# Designing a minibinder against flagellar FliJ

The target is the flagellar protein FliJ from Methylococcaceae: MKKSDRIKTLVELKAEQEKNALKGLGIYQRKLTELENQVESLKSYRNEYQESFNQLGRDGIKISQVLEFKSFIDKLDQAIEGQEHAMCLCKEELMQKRKMWESIHHKTNGLQKVLDSTIAVETQLKSRKEQSEMDERASRLGRNSKDGI

The starting design is a 74-residue minibinder: MSREEALEFVLSALEPHAKAVGLTEEELEEVKRAVLEEFEKLKDKEDLSPEEVGIKLVFEVKKGMEAVRERRAQ

Structure prediction before any mutation:
Amino acid sequence: MKKSDRIKTLVELKAEQEKNALKGLGIYQRKLTELENQVESLKSYRNEYQESFNQLGRDGIKISQVLEFKSFIDKLDQAIEGQEHAMCLCKEELMQKRKMWESIHHKTNGLQKVLDSTIAVETQLKSRKEQSEMDERASRLGRNSKDGI
Amino acid sequence: MSREEALEFVLSALEPHAKAVGLTEEELEEVKRAVLEEFEKLKDKEDLSPEEVGIKLVFEVKKGMEAVRERRAQ
């Protein structure tokens, strides 16, 4: 088994690790986008609910309705704050996943360069051997041709 | 807070909101039904917190209210 064959196996293993890391990075990116959309939708609904309550207040409103409105708005605001916190945590995880991928990527590239160099050396050695064998054959033919005159 | 408490919270807020925008009782029941159907679907998603369930139910309310408004504009 050639040295390059063993190194190629290692490159394939590292490339698989890199692909899995990139997949993980993509998962967190999609999660962040989903969280961003959820925050925007919650804020939009909160504003709509507030506007509806303001219109209702123009027609006279019971104190119990004011309290229910305030309670719901407070819980919506708590949900928005919770989702914004989840966004911050997701951004931190995304950063860590990106650093991990970058580390694996650099190691894979390094190993790929070793593989390419090893193949080049093996190819050069094969070419030198073949040229040497051709030179030996030509030398023997030249001796035979000289003897035949 | 439990998932059932999140459902009750969303439904209790829906009625005054529907009144404020002038939904009929039939339209209000339509939106309530959609929220309940979504809640049943979410029972299979055990990884969701009650807060996440509540948020998804709020989205269902928003969607139902928009559908009613679209029909009225026709």

The site lies on the target's helices, between Q38 and Q83, and mixes aromatic, aliphatic and polar side chains. All structures and binding changes here are computed from modelled interfaces, not measured.

Each trial edits the parent sequence, meaning the best design so far, and is compared with it. Edited positions always belong to the binder. The starting design has no reliably predicted placement on the target.

## Trial 1: F9L, F59Y, V61N

In the model, do F9L, F59Y and V61N tighten or loosen the complex?

Result: They loosen the modelled complex. The edits remove an aromatic ring from binder helix 1 and add polarity to helix 3. Neither design docks reliably, so contacts cannot explain the loss.

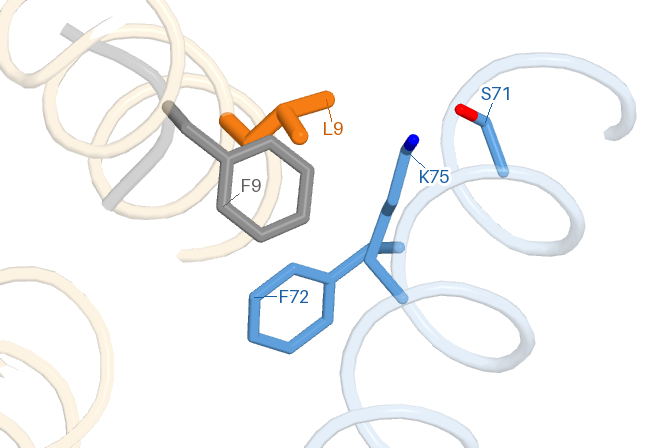
F9L near target S71, F72 and K75, with the old side chain gray, the new one orange and target residues blue. Each close-up shows one of several predicted models, with close polar atoms joined by dashes; a bond that most other predictions lack is treated as absent in the text.

## Trial 2: I55Q, V58W, R69K

Would I55Q, V58W and R69K hurt how this binder sticks?

Result: No, the model suggests little effect. Adding an amide and a bulky ring to helix 3 while swapping one positive residue for another leaves the placement unresolved. The parent sequence stays.

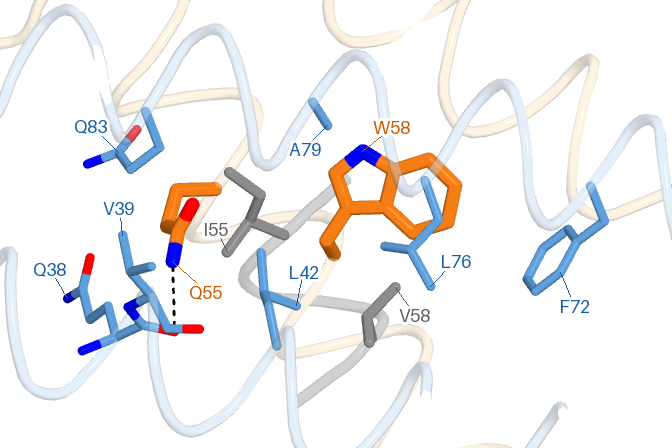
I55Q and V58W near target L42, F72, L76 and A79.

## Trial 3: H17A

Would H17A count as an affinity-maturing change?

Result: No, it erodes predicted affinity. Alanine removes a polar ring from helix 1, but there are no trustworthy contacts to compare.

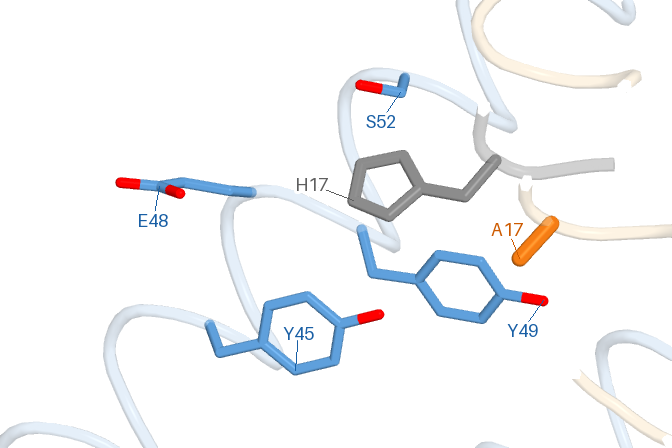
H17A near target Y45, E48, Y49 and S52.

## Trial 4: H17F

Is it true that H17F would leave binding unaffected?

Result: No, binding is predicted to drop. The placement remains uncertain, but a ring alone seems unable to replace histidine.

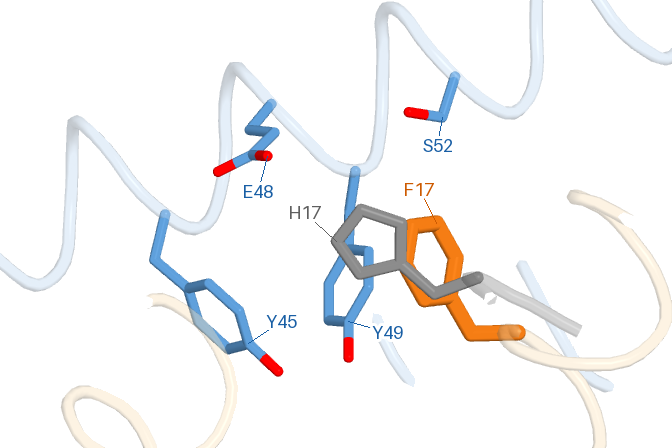
H17F near target Y45, E48, Y49 and S52.

## Trial 5: F9L, I55V, R69D

How do F9L, I55V and R69D affect binding strength?

Result: Computed binding strength decreases. Two hydrophobic side chains shrink and a charge reverses, with no dependable docking to show which matters.

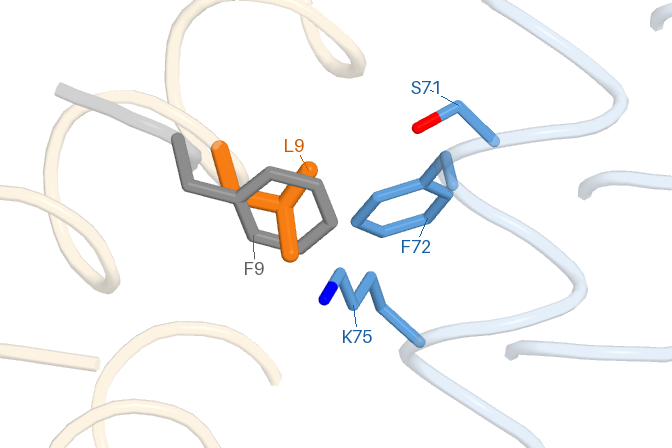
F9L near target S71, F72 and K75.

## Trial 6: F59L

In the model, does F59L tighten or loosen the complex?

Result: It greatly tightens the modelled complex and enters the parent sequence. The binder now has a defined placement, with L59 on helix 3 resting against target Q38, S41 and L42. Leucine probably fits where a rigid aromatic ring cannot, letting the rest of the binder settle.

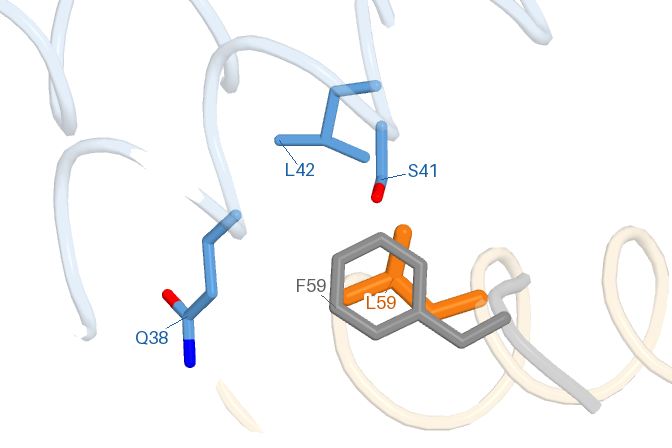
F59L beside target Q38, S41 and L42.

## Trial 7: L59W

Would L59W hurt how this binder sticks?

Result: Yes, it is predicted to hurt badly. The defined placement disappears, and with it leucine's fit against target Q38, S41 and L42. Like phenylalanine, tryptophan seems too bulky here.

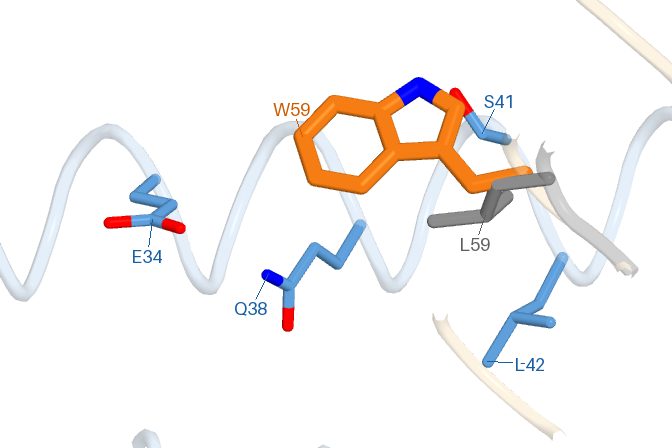
L59W near target E34, Q38, S41 and L42.

## Trial 8: F9V, A13E, E51V

Would F9V, A13E and E51V count as affinity-maturing changes?

Result: No, they sharply erode predicted affinity, and docking becomes unreliable. In the parent, F9 lies against target F72 and K75, A13 nestles against Y49 and F72, and E51 only grazes Q78 and A79. Losing a ring or pushing a charge against aromatics could each be costly, but the trial cannot separate the edits.

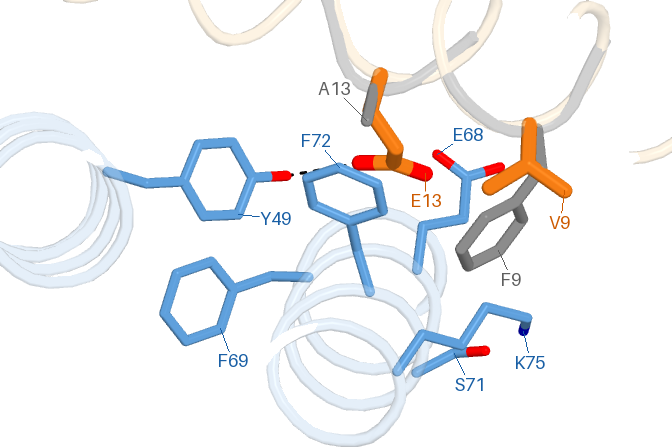
A13E and F9V near target Y49, F72 and K75.

## Trial 9: A20G, V58M, R69N

Is it true that A20G, V58M and R69N would leave binding unaffected?

Result: No, binding is predicted to rise, and all three join the parent sequence. The longer, flexible M58 keeps valine's contacts with target L42, Y45 and F72 and also reaches K75. G20 only brushes target S52, Q55 and L56, whereas alanine sat against S52 and L56.

N69 gives up arginine's salt bridge to target E48, but binder K62 now pairs with E48 and hydrogen-bonds to S44. Meanwhile, binder H17 loses a hydrogen bond to Y45, I55 leaves L42, and L59 leaves S41. The gain cannot be assigned to any one edit.

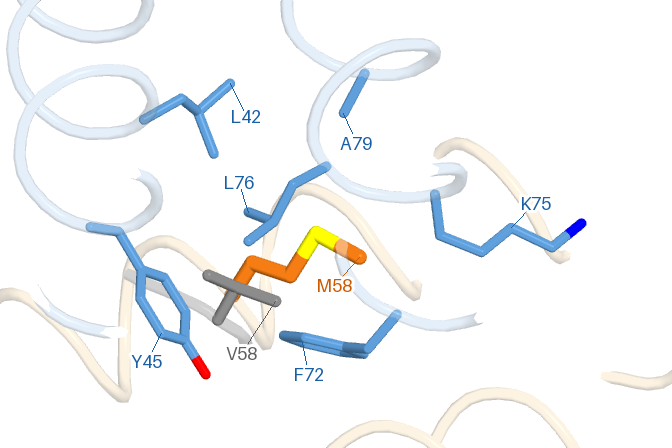
V58M among target L42, Y45, F72 and K75.

## Trial 10: H17L

How does H17L affect binding strength?

Result: Computed binding strength falls steeply, and the placement is lost. Histidine lies against target Y45, E48 and Y49. With alanine and phenylalanine also faring worse, this partly polar patch seems to prefer a ring that is itself polar.

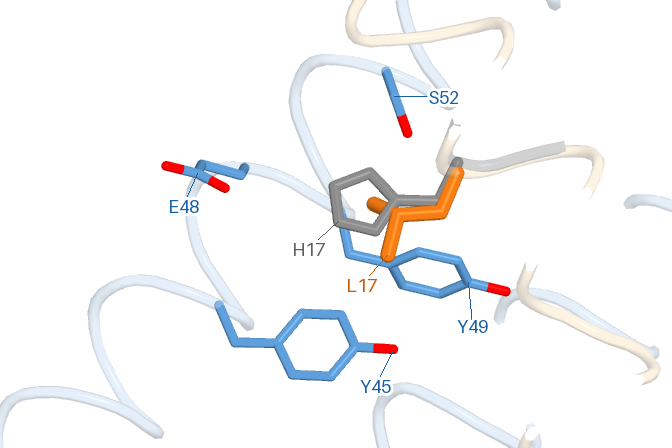
H17L drawn on the parent's pose, near target Y45, E48, Y49 and S52.

## Trial 11: A13G

In the model, does A13G tighten or loosen the complex?

Result: It loosens the modelled complex. Alanine's methyl group fits against target Y49 and F72, while glycine merely skims them and Y45. Helix 3 contacts also shift, bringing binder E66 near the like charge of target E48. The methyl probably fills a small space and steadies helix 1.

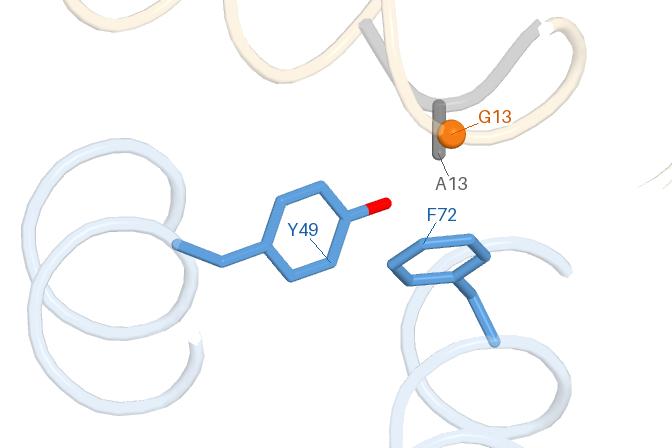
A13G beside target Y49 and F72.

## Trial 12: V10I, I55Y, K62Q

Would V10I, I55Y and K62Q hurt how this binder sticks?

Result: Yes, they are predicted to hurt severely, leaving no reliable placement. In the parent, V10 grazes target F72, I55 meets A79 and Q83, and K62 engages S44, Y45 and E48. Neutral glutamine cannot keep the E48 salt bridge, though added bulk at the other positions may also contribute.

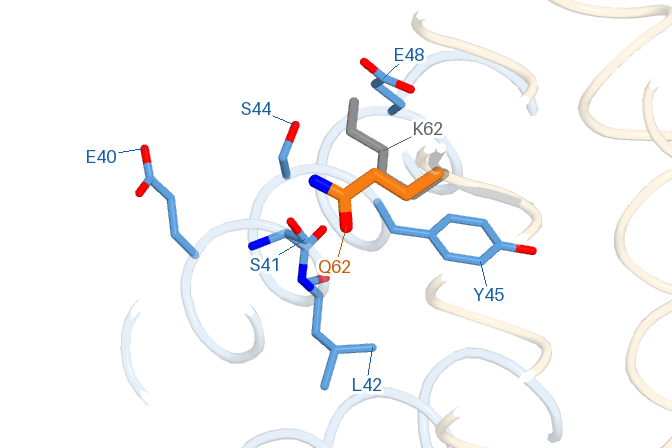
K62Q drawn on the parent's pose, near target S44, Y45 and E48.

## Trial 13: K62H

Would K62H count as an affinity-maturing change?

Result: No, predicted affinity erodes sharply and the binder no longer docks reliably. Lysine runs along target Y45, hydrogen-bonds to S44 and pairs with E48. Histidine is shorter and mostly neutral, so this single edit suggests that reach and positive charge matter here.

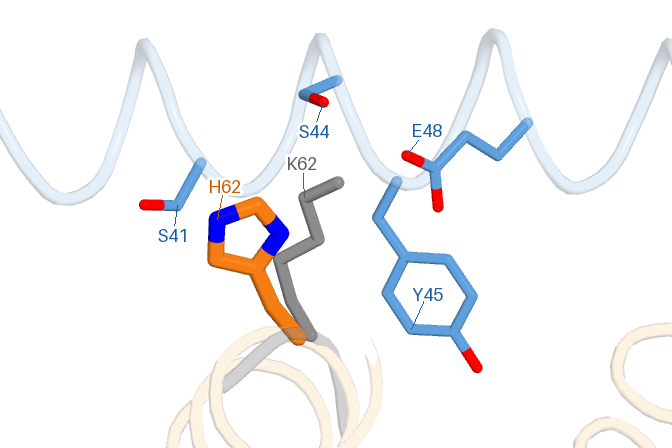
K62H drawn on the parent's pose, near target S41, S44, Y45 and E48.

## Trial 14: A13Y

Is it true that A13Y would leave binding unaffected?

Result: No, binding is predicted to drop steeply, with no clear placement remaining. Tyrosine probably overfills the space by target Y49 and F72 that alanine fills and glycine leaves empty.

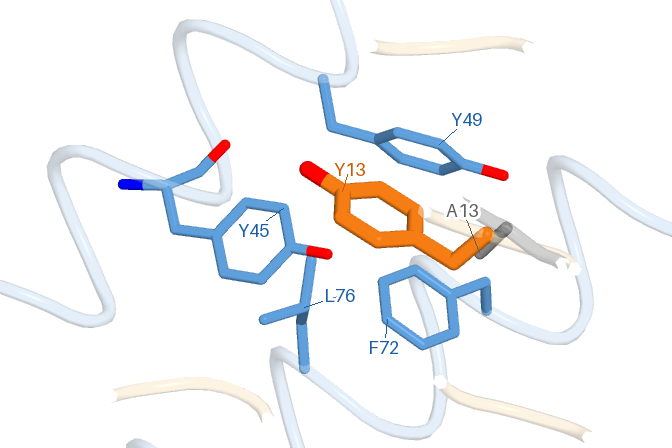
A13Y drawn on the parent's pose, near target Y45, Y49, F72 and L76.

## Trial 15: L59I

How does L59I affect binding strength?

Result: Computed binding strength decreases greatly. Isoleucine keeps leucine's contacts with target Q38 and L42 and adds S41, while binder M58 trades K75 for L76. These modest shifts do not explain so large a loss. Branching next to the backbone may fit poorly, which would make shape as important as size.

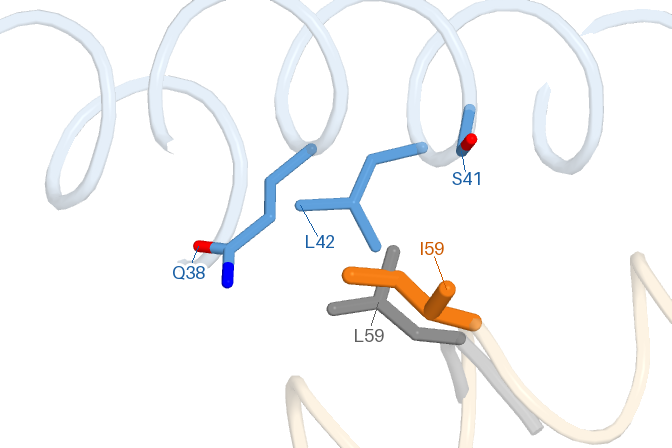
L59I beside target Q38, S41 and L42.

## Trial 16: P16L

In the model, does P16L tighten or loosen the complex?

Result: It tightens the modelled complex and is carried into the parent sequence. Proline only grazes target S52 and L56, whereas leucine reaches into a largely hydrophobic patch formed by F53, L56, Q65, E68 and F69. Binder S12 gains a hydrogen bond to E68, and H17 gains contact with S52, including a backbone hydrogen bond. Removing proline may also make helix 1 more regular.

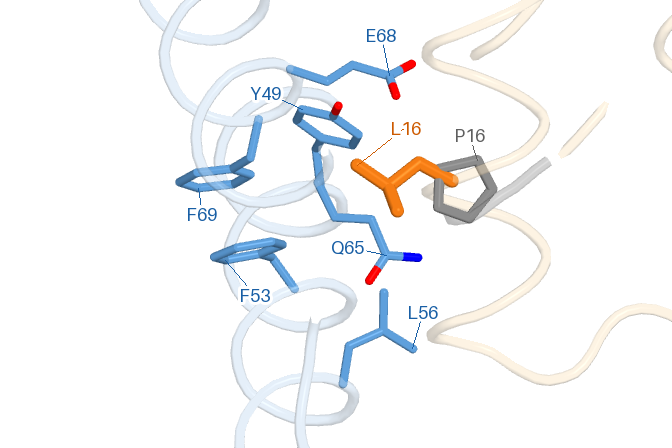
P16L among target F53, L56, Q65, E68 and F69.

## Trial 17: A13G

With L16 in place, would A13G hurt how this binder sticks?

Result: Yes, it is predicted to hurt. Glycine makes a backbone hydrogen bond to target Y49 but gives up alanine's fit against Y49 and F72. Binder S12 loses its bond to E68, and M58 loses Y45 and K75. The new bond apparently cannot repay the lost packing.

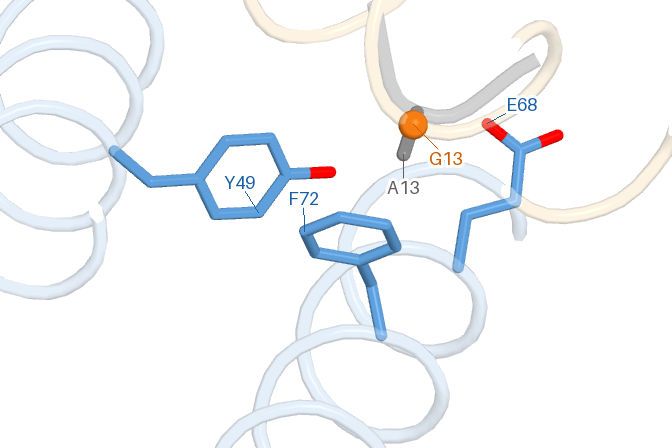
A13G beside target Y49, E68 and F72.

## Trial 18: A6Y

Would A6Y count as an affinity-maturing change?

Result: No, predicted affinity stays about flat, so the parent sequence is kept. Alanine has no stable target contact, and tyrosine just brushes K75. Binder V10 gains contact with F72 and M58 with L76, to no clear benefit. Position 6 seems peripheral enough to tolerate bulk.

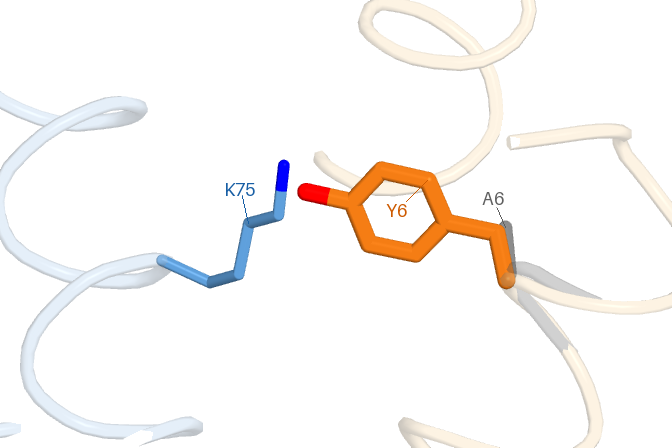
A6Y near target K75.

## Trial 19: R3K, V61S, M65I

Is it true that R3K, V61S and M65I would leave binding unaffected?

Result: No, binding is predicted to drop. Positions 3 and 65 make no lasting target contact before or after. V61 sits against target Y45, which the smaller, polar serine hardly reaches. Binder L59 also trades Q38 for S41, and I55 gains L42. Lost cover over Y45 is a plausible cause, though V61S is not tested alone.

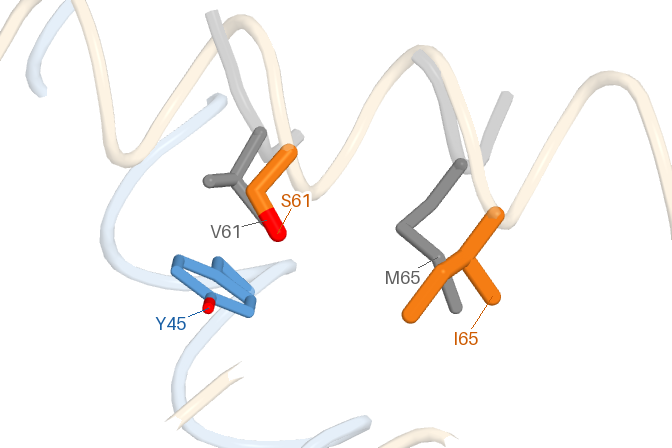
V61S and M65I, shown with target Y45.

## The best design

The best design comes from trial 16 and carries P16L, A20G, V58M, F59L and R69N. It has a confidently modelled interface and is predicted to bind far better than the start.

Its sequence is: MSREEALEFVLSALELHAKGVGLTEEELEEVKRAVLEEFEKLKDKEDLSPEEVGIKLMLEVKKGMEAVNERRAQ

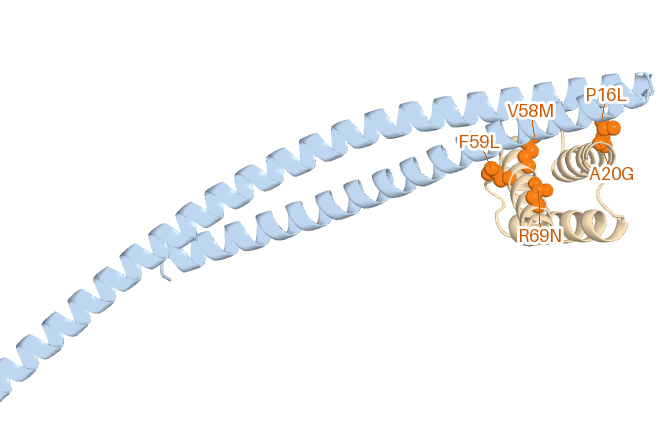
The final complex, with the target pale blue, the binder pale orange and side chains that differ from the start as orange spheres.

## What this target wants

The predictions favor two binder helices sharing the target's aromatic surface. On helix 1, they favor leucine at 16 for the F53, L56 and F69 patch, alanine at 13 against Y49 and F72, and histidine at 17 beside Y45, E48, Y49 and S52. The F9 ring covers target F72 and K75, and S12 bonds to E68, though neither is tested alone.

On helix 3, they favor leucine at 59 against target Q38 and L42, and a long, positive lysine at 62 for S44 and E48. Hydrophobic I55, M58 and V61 complete this face, with less certain individual contributions.

The predictions argue against aromatics or isoleucine at binder position 59, shrinking or enlarging A13, nonpolar replacements for H17, and losing the charge at 62. Extra bulk at the rim, as at position 6, brings no clear gain.